# Minibinder substitutions against RsfS

The target was ribosomal silencing factor RsfS from Gammaproteobacteria, a protein that keeps the ribosomal subunits from joining. The site spanned a strand surface, its flanking loops and a helical region toward the C-terminus. All structures and binding effects here were predicted from modelled interfaces, and none was measured.

Target sequence: MNIEKSIDTILKVLEDNKALDVIVFEVSKLTSISDYMIIASGRSSRQVNSISEKVTEAAKENGLVLLGTEGKKEGDWVLVDLGDIIVHIMHPDTREYYQLEKLWSSVTIEAEQAEKAEQGQ

Starting binder, 76 residues: SHERIAYARAKRLAERLLAELENEKEKEILRKIIKALEQGKSPEEIIKLIEELRKKVSSKDIKIQNSLIFIRFIMQ

Computed backbone of the complex, before any changes:
């Protein structure tokens, strides 16, 4: 399954399970860790756990690479490692504390501004 | 209240980075970082190891540098 279909599969699972504030970052030019990072929230620890289980199930059913899962079922932050895609399912409090998207938003904006400066005069 | 939950995620991210490194000396330091995360060493000690590795990695290896910055970011 190509990366675009893999992303669409994960986004569909997140939508079907009522994940909140879903954001997709393409990070292949920014980090060696993965190509995409998807961040989403559940409304409660129970929903965080349920969403993460559904993502894992969908990955297996669709032949996606599943390298591991971290975070246990405490429901604060589950990391699902799909190789080229890493999915973060977070309780909103934990998401606010760590602000993972702040790092990637800043780097992405700086790269786009630098590119525009080189092209535009 | 959020202290230590990052350790397992940082370890997973470091393992992903380890798979992408080619330089054996860099790999050795990253393995020390992974072990320190497994052992629950202090954030200060883990960040010190991350900075040691960043000094050995070329500043032009942007993707590796940013990967280490990401891991450091979640340890803070």
């Amino acid at each position: 399954m190509n990366i675009e279909k893999s992303i669409d599969t994960i986004l569909k699972v997140l939508e079907d399970n009522k994940a909140l504030d879903v954001i997709v970052f393409e990070v292949s030019k920014l980090t060696s860790i993965s190509d995409y990072m998807i961040i989403a929230s559940g409304r409660s620890s129970r929903q965080v756990n349920s969403i993460s289980e559904k993502v894992t199930e969908a990955a297996k059913e669709n032949g996606l690479v599943l390298l591991g899962t971290e975070g246990k079922k405490e429901g604060d932050w589950v990391l699902v490692d799909l190789g080229d895609i890493i999915v973060h399912i977070m309780h909103p409090d934990t998401r606010e504390y760590y602000q993972l998207e702040k790092l990637w938003s800043s780097v992405t904006i700086e790269a786009e501004q630098a590119e525009k400066a080189e092209q535009g005069q | 209240s959020h202290e230590r939950i990052a350790y397992a995620r940082a370890k997973r991210l470091a393992e992903r980075l380890l798979a992408e490194l080619e330089n054996e000396k860099e790999k050795e330091i990253l393995r020390k970082i992974i072990k320190a995360l497994e052992q629950g060493k202090s954030p200060e000690e883990i960040i010190k190891l991350i900075e040691e590795l960043r000094k050995k990695v070329s500043s032009k290896d942007i993707k590796i540098q940013n990967s280490l910055i990401f891991i450091r970011f979640i340890m803070q």

The binder initially met the site mainly through helices 1 and 4. Helix 1 crossed target Trp77 and Leu79 and reached the acidic Glu70 and Asp81. Helix 4 ran from the target's Ser28–Ile33 loop to Leu103 and Trp104. Each candidate was made from, and compared with, the best design so far, called the template.

## 1. F70Y+F73W

Adding F70Y+F73W to the binder was predicted to make binding tighter. In helix 4, Tyr70 kept the phenylalanine's packing on target Met37, Leu103 and Trp104, added Ile33, and hydrogen-bonded to His88. Binder Phe73 had rested on target Gln99, whereas Trp73 lay against Lys102 and Leu103 and hydrogen-bonded to the Tyr98 backbone. Each new ring offered a polar group as well as packing surface, though their contributions were not separated. This candidate became the template.

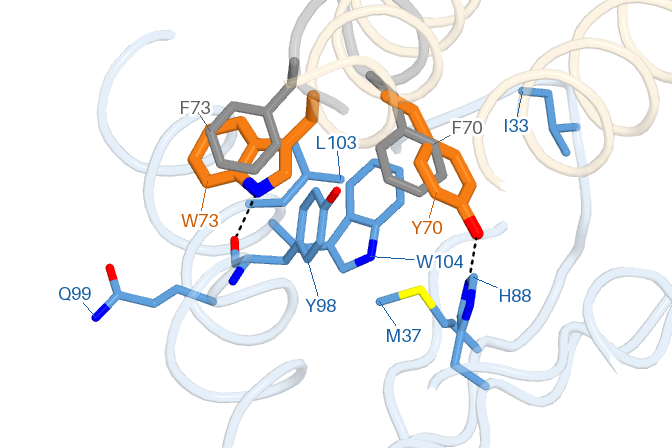
F70Y+F73W near target Met37, His88, Tyr98 and Leu103, with old side chains in gray, new ones in orange and target residues in blue. Each close-up shows one of several predicted models, with close polar atoms joined by dashes; the text counts only contacts that most of the models share.

## 2. W73R

The predicted effect of W73R was much weaker binding. The model could no longer place the binder reliably. Arginine can donate hydrogen bonds, but it probably could not replace the indole's broad face against target Leu103, and it brought positive charge toward target Lys102. Trp73 stayed.

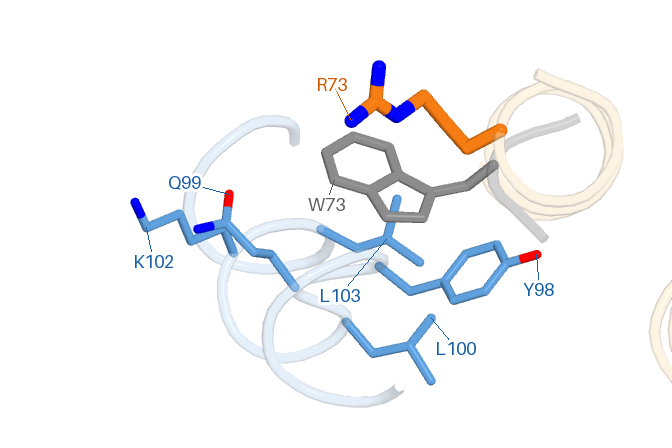
W73R laid onto the earlier pose, near target Tyr98, Lys102 and Leu103.

## 3. I5S

The predicted outcome of I5S was a gain in binding. In the template, Ile5 of helix 1 had packed against target Glu74, and serine hydrogen-bonded to that residue instead. A small hydroxyl plausibly suited this acidic loop better than a branched hydrocarbon. Ser5 was carried forward.

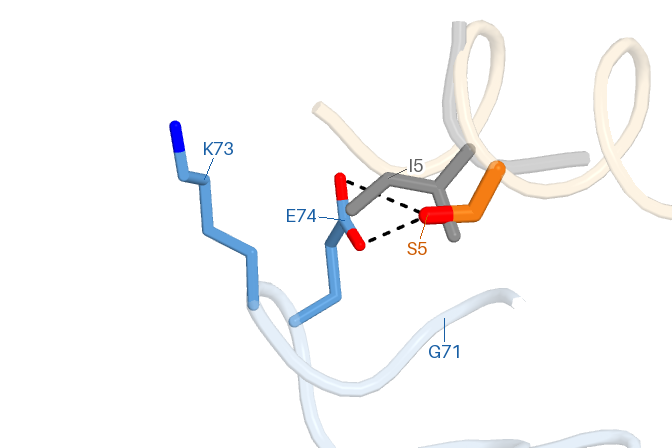
I5S beside target Gly71, Lys73 and Glu74.

## 4. R9E+E20L

Per the model, binding after R9E+E20L fell far below that of the template. Both helix 1 positions kept their packing, Glu9 on target Trp77 and Leu79 and Leu20 on target Ser32. However, Arg9's hydrogen bond to the Trp77 backbone disappeared, the pose shifted, and binder Ser5 lost its bond to target Glu74. A carboxylate may have been unwelcome near target Glu70, but Leu20 could also have been responsible. Neither was kept.

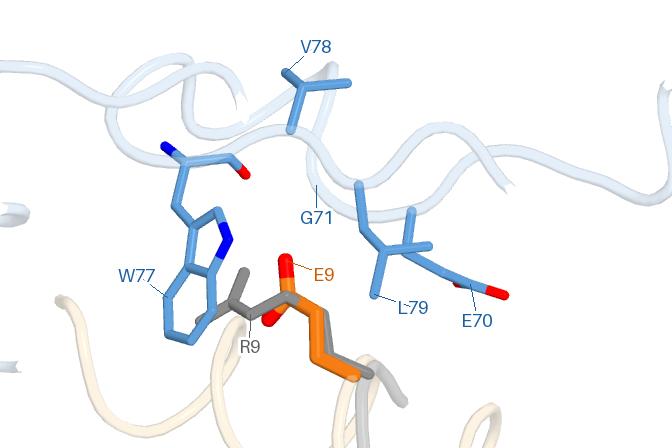
R9E near target Glu70, Trp77 and Leu79.

## 5. R54V+K60Y

In the R54V+K60Y variant, predicted recognition of the target was poorer. Valine removed the salt bridge from Arg54, in helix 3, to target Glu110. The binder's loop residue Lys60 had only grazed target Glu118, and tyrosine found no lasting partner. Binder Arg4 also came close to the like-charged target Lys73. Less favorable electrostatics may explain the result, and the template was unchanged.

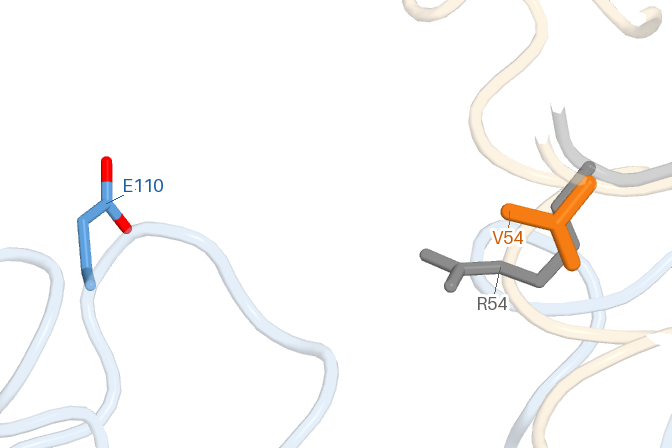
R54V with target Glu110.

## 6. H2N

Adding H2N to the binder was expected to make binding far weaker. His2, in the N-terminal loop, had hydrogen-bonded to target Asp76, while asparagine turned to Glu74. Binder Trp73 also lost its packing on target Lys102 and Ser106. This suggested that His2 helped seat the binder, although the local exchange hardly explained so large a drop. His2 stayed.

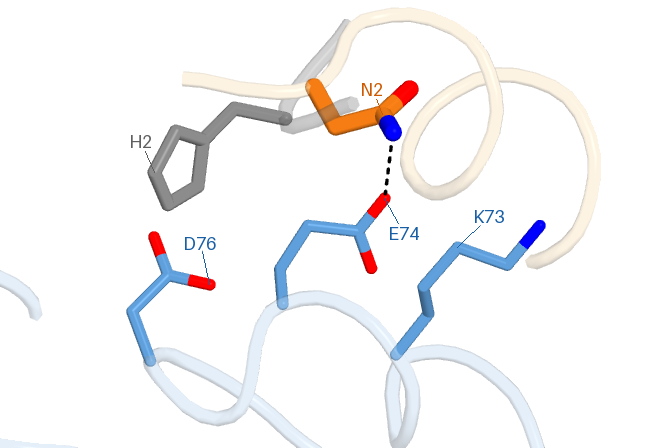
H2N near target Lys73, Glu74 and Asp76.

## 7. A8Y+I62W

The modelled effect of A8Y+I62W was weaker binding. Tyr8 in helix 1 packed on target Glu70, as alanine had, and Trp62 in helix 4 remained marginal, brushing target Lys29 and Leu30. Salt bridges from binder Arg12 to target Asp81 and from binder Arg54 to target Glu110 were lost. The added bulk seemed to disturb existing contacts for little return, and the pair was dropped.

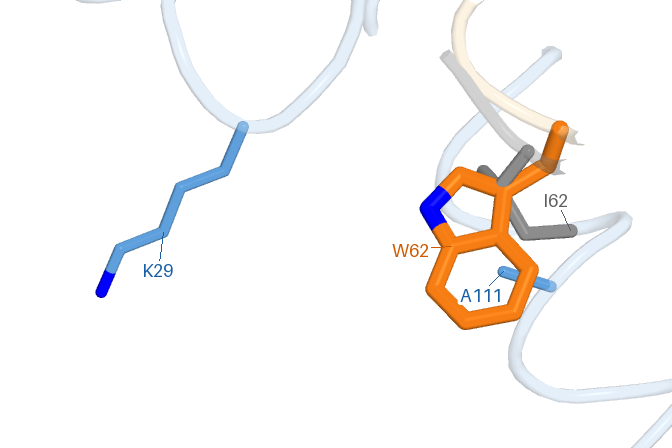
I62W near target Lys29 and Ala111.

## 8. E20F

The computed outcome of E20F was a large loss of binding. Phenylalanine packed on target Ser32 just as glutamate had, but binder Arg54 lost its salt bridge and binder Trp73 left target Lys102 and Ser106. The local contact did not account for this. Since the Leu20 candidate had also fared badly, this polar edge may disfavor hydrophobic groups. Glu20 stayed.

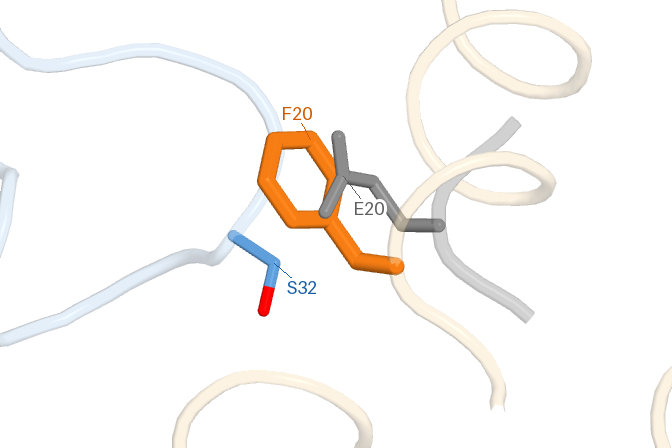
E20F beside target Ser32.

## 9. L13Q+I74A

Per the model, binding after L13Q+I74A moved sharply downward. Gln13 in helix 1 still lay on target Ile33 and Leu79, but put a polar amide where leucine had matched their hydrocarbon. In helix 4, Ala74 scarcely reached target Trp77, against which isoleucine had packed. Either substitution could have weakened the hydrophobic center of the interface, and neither was kept.

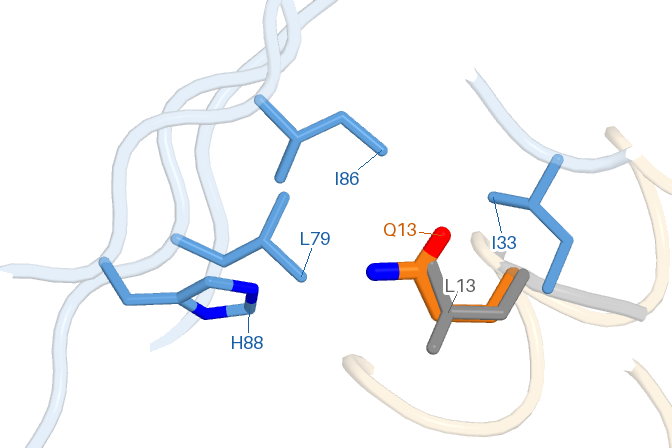
L13Q among target Ile33, Leu79, Ile86 and His88.

## 10. R16E

In the R16E variant, predicted recognition of the target was far poorer, and no dependable pose emerged. Arg16 in helix 1 had formed a salt bridge with target Asp81 and hydrogen bonds to the backbone of Ile33 and Gly83. Glutamate could not donate those bonds and would presumably repel Asp81. Arg16 stayed.

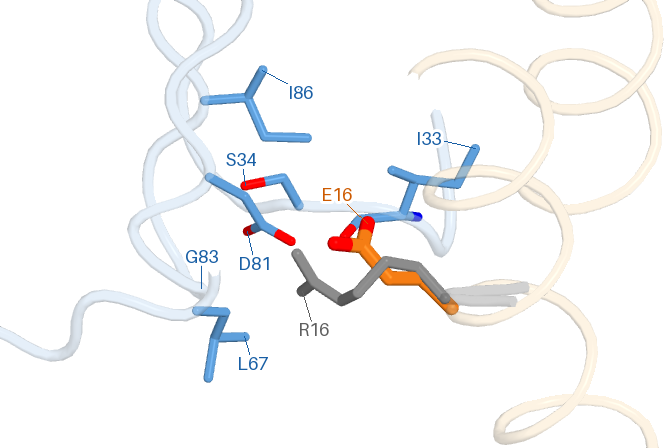
R16E laid onto the earlier pose, near target Ile33, Asp81 and Gly83.

## 11. R16E+K63R

Adding R16E+K63R to the binder was predicted to make binding much weaker, again without a reliable pose. Lys63 in helix 4 had hydrogen-bonded to the backbone of target Ser28 and lain along Lys29, Leu30 and Thr31. Arginine preserved its charge, but R16E had already been enough to unsettle the complex, so little could be learned about K63R. The template stood.

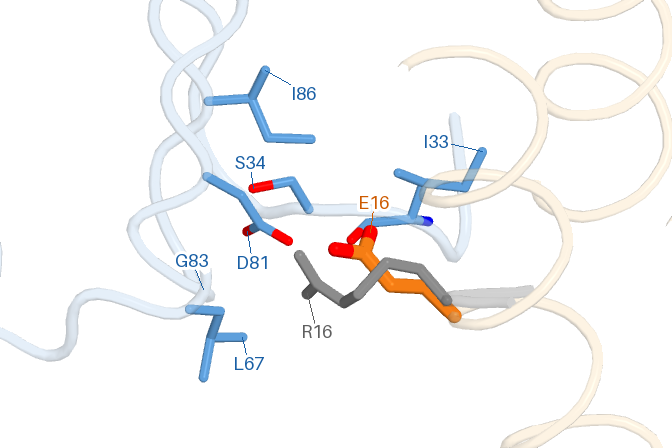
R16E from this pair, superposed on the earlier pose with target Ile33, Asp81 and Gly83.

## 12. I62S+S67K

The expected effect of I62S+S67K was a steep drop in binding. The binder's placement became uncertain. Its Ile62 had been peripheral, but its Ser67, also in helix 4, had hydrogen-bonded to target Thr31 and the Ser32 backbone while packing on Ile33. A long lysine probably did not fit that close approach, although I62S was not tested alone. Both were discarded.

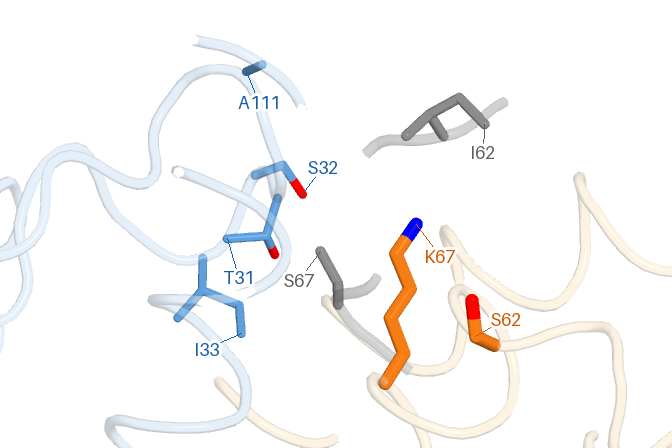
S67K and I62S near target Thr31, Ser32, Ile33 and Ala111.

## 13. H2L+R12T

The predicted outcome of H2L+R12T was a large loss of binding. Leu2 gave up histidine's hydrogen bond to target Asp76 and only skimmed Tyr98. Arg12 in helix 1 had formed salt bridges with target Glu70 and Asp81 and bonded to the Leu67 backbone, whereas the short, neutral threonine merely packed on Asp81. Both substitutions removed partners for target carboxylates, a plausible reason for the decline. Neither was kept.

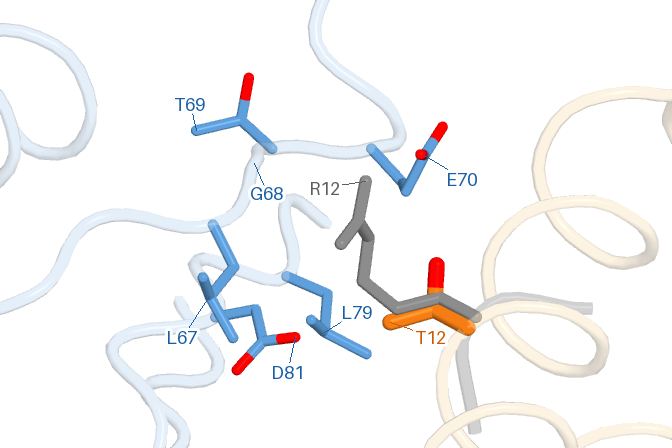
R12T near target Leu67, Glu70 and Asp81.

## 14. I64L+Y70L

Per the model, binding after I64L+Y70L fell far below the template's. In helix 4, position 64 lost only a faint contact with target Ser32. Leu70 still packed on target Met37, Leu103 and Trp104, but lacked tyrosine's contact with Ile33 and hydrogen bond to His88. That pointed to Y70L as the likelier cause, without isolating it. The template was retained.

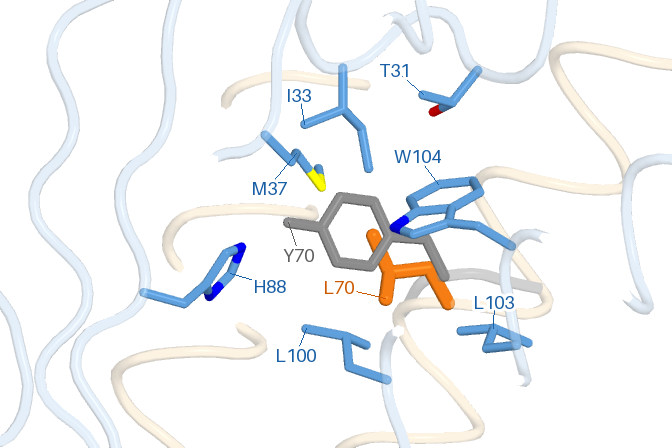
Y70L among target Ile33, Met37, His88, Leu103 and Trp104.

## 15. S1Q+A8F

In the S1Q+A8F variant, modelled recognition of the target was poorer. The binder's first residue hardly met the target in either form, and Phe8 packed on target Glu70 as alanine had. Farther away, binder Arg54 lost its salt bridge and binder Trp73 lost target Lys102. The local contacts offered no clear explanation, although this echoed the Tyr8 candidate. The pair was dropped.

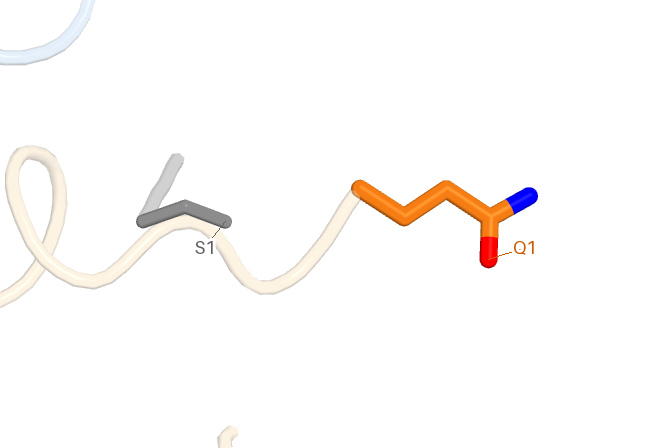
S1Q with the old binder laid onto the new pose, and no target residue close enough to be drawn.

## 16. A8L+R9I

Adding A8L+R9I to the binder was predicted to make binding tighter. Leu8 only brushed target Glu70, Gly71 and Glu74. Ile9 gave up arginine's backbone hydrogen bond but kept the packing on target Trp77 and Leu79, a surface well suited to a hydrocarbon side chain. Nearby, binder Arg4 gained a salt bridge to target Glu74, and binder Ser5 switched its hydrogen bond from Glu74 to Asp76. The gain could have come from either substitution or from this rearrangement. This candidate became the template.

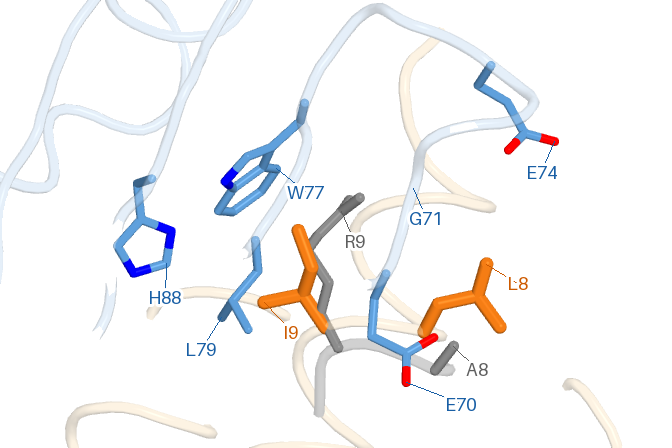
R9I and A8L near target Glu70, Glu74, Trp77 and Leu79.

## 17. R16W

The predicted effect of R16W was weaker binding. Tryptophan packed on target Ile33, Leu67, Asp81 and Gly83 and hydrogen-bonded to Asp81, but lost arginine's salt bridge and backbone bonds. It fared less badly than glutamate had, yet packing apparently could not replace a charged donor. Arg16 stayed.

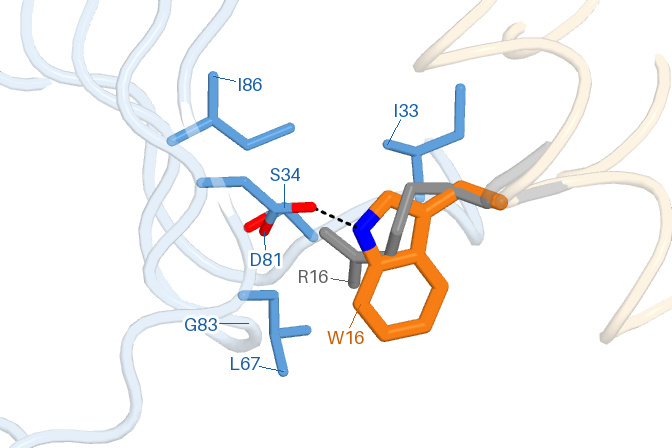
R16W among target Ile33, Leu67, Asp81 and Gly83.

## 18. R4H

The computed outcome of R4H was no real change in binding. Histidine in helix 1 kept the packing on target Glu74 without arginine's salt bridge, suggesting that this peripheral ion pair contributed little. The template kept Arg4.

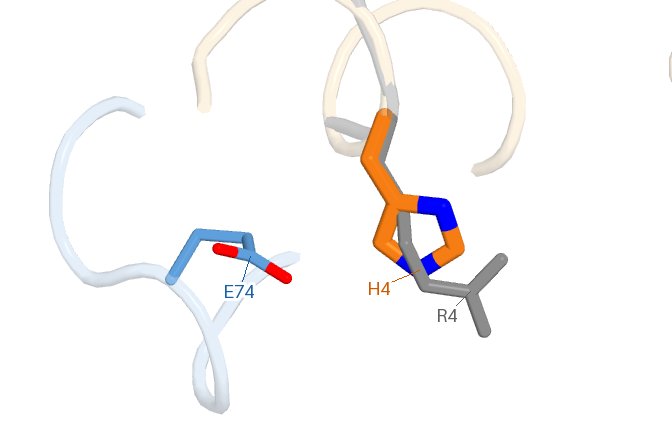
R4H beside target Glu74.

## 19. I9L+I69H

Per the model, binding after I9L+I69H moved downward. Leu9 retained target Trp77 and Leu79 and added Glu70. In helix 4, His69 kept isoleucine's contact with target Val107, added Leu103 and hydrogen-bonded to Ser106. Binder His2 lost its packing on target Asp76, but the contacts did not clearly explain the decline. Neither substitution was kept.

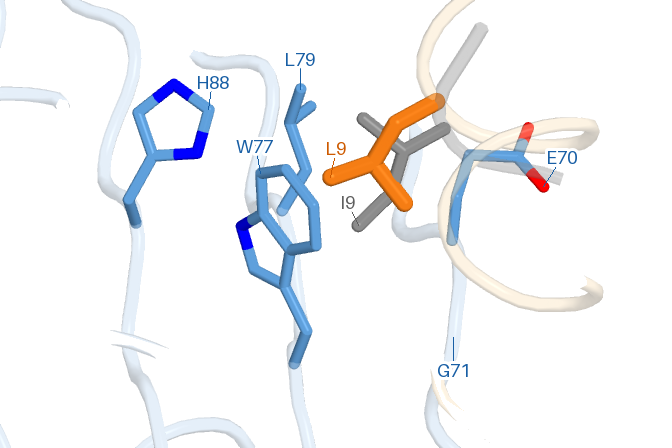
I9L near target Glu70, Trp77 and Leu79.

## The final design

Candidate 16 was the best overall, carrying I5S+A8L+R9I+F70Y+F73W. It was predicted to bind far better than the starting design, with a confidently modelled interface.

Final sequence: SHERSAYLIAKRLAERLLAELENEKEKEILRKIIKALEQGKSPEEIIKLIEELRKKVSSKDIKIQNSLIYIRWIMQ

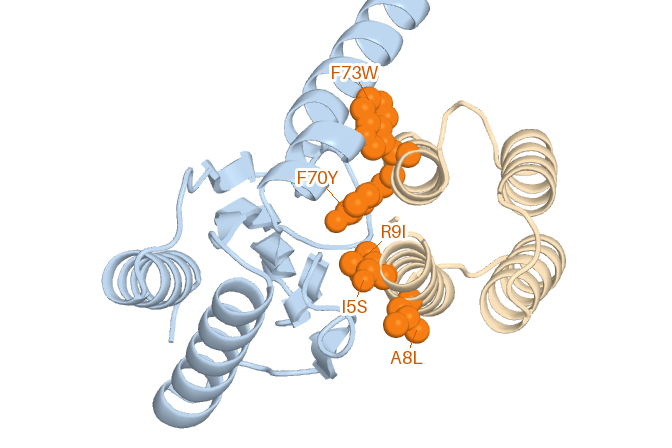
The final complex, with the target in pale blue, the binder in pale orange and side chains that differ from the start as orange spheres.

## What the predictions favored

On binder helix 4, the predictions favored aromatics that could also hydrogen-bond: Tyr70 against target Met37, His88, Leu103 and Trp104, and Trp73 against target Lys102, Leu103 and the Tyr98 backbone. Binder Ser67 and Lys63 held the target's Ser28–Ile33 loop, where position 67 probably needed to stay small and polar.

On helix 1, the predictions favored Arg16, and probably Arg12, facing target Asp81 and Glu70. His2 and Ser5 supplied polar partners for the target's Glu74–Asp76 loop, while position 4 tolerated arginine or histidine. Binder Ile9, Leu13 and Ile74 provided hydrophobic cover for target Ile33, Trp77 and Leu79, although the evidence for them came from paired substitutions.

The clearest things to avoid were glutamate or tryptophan at binder position 16, arginine at 73, asparagine at 2 and phenylalanine at 20. Aromatics at position 8 were also suspect, though tested only in pairs. Extra contacts did not by themselves improve predicted binding.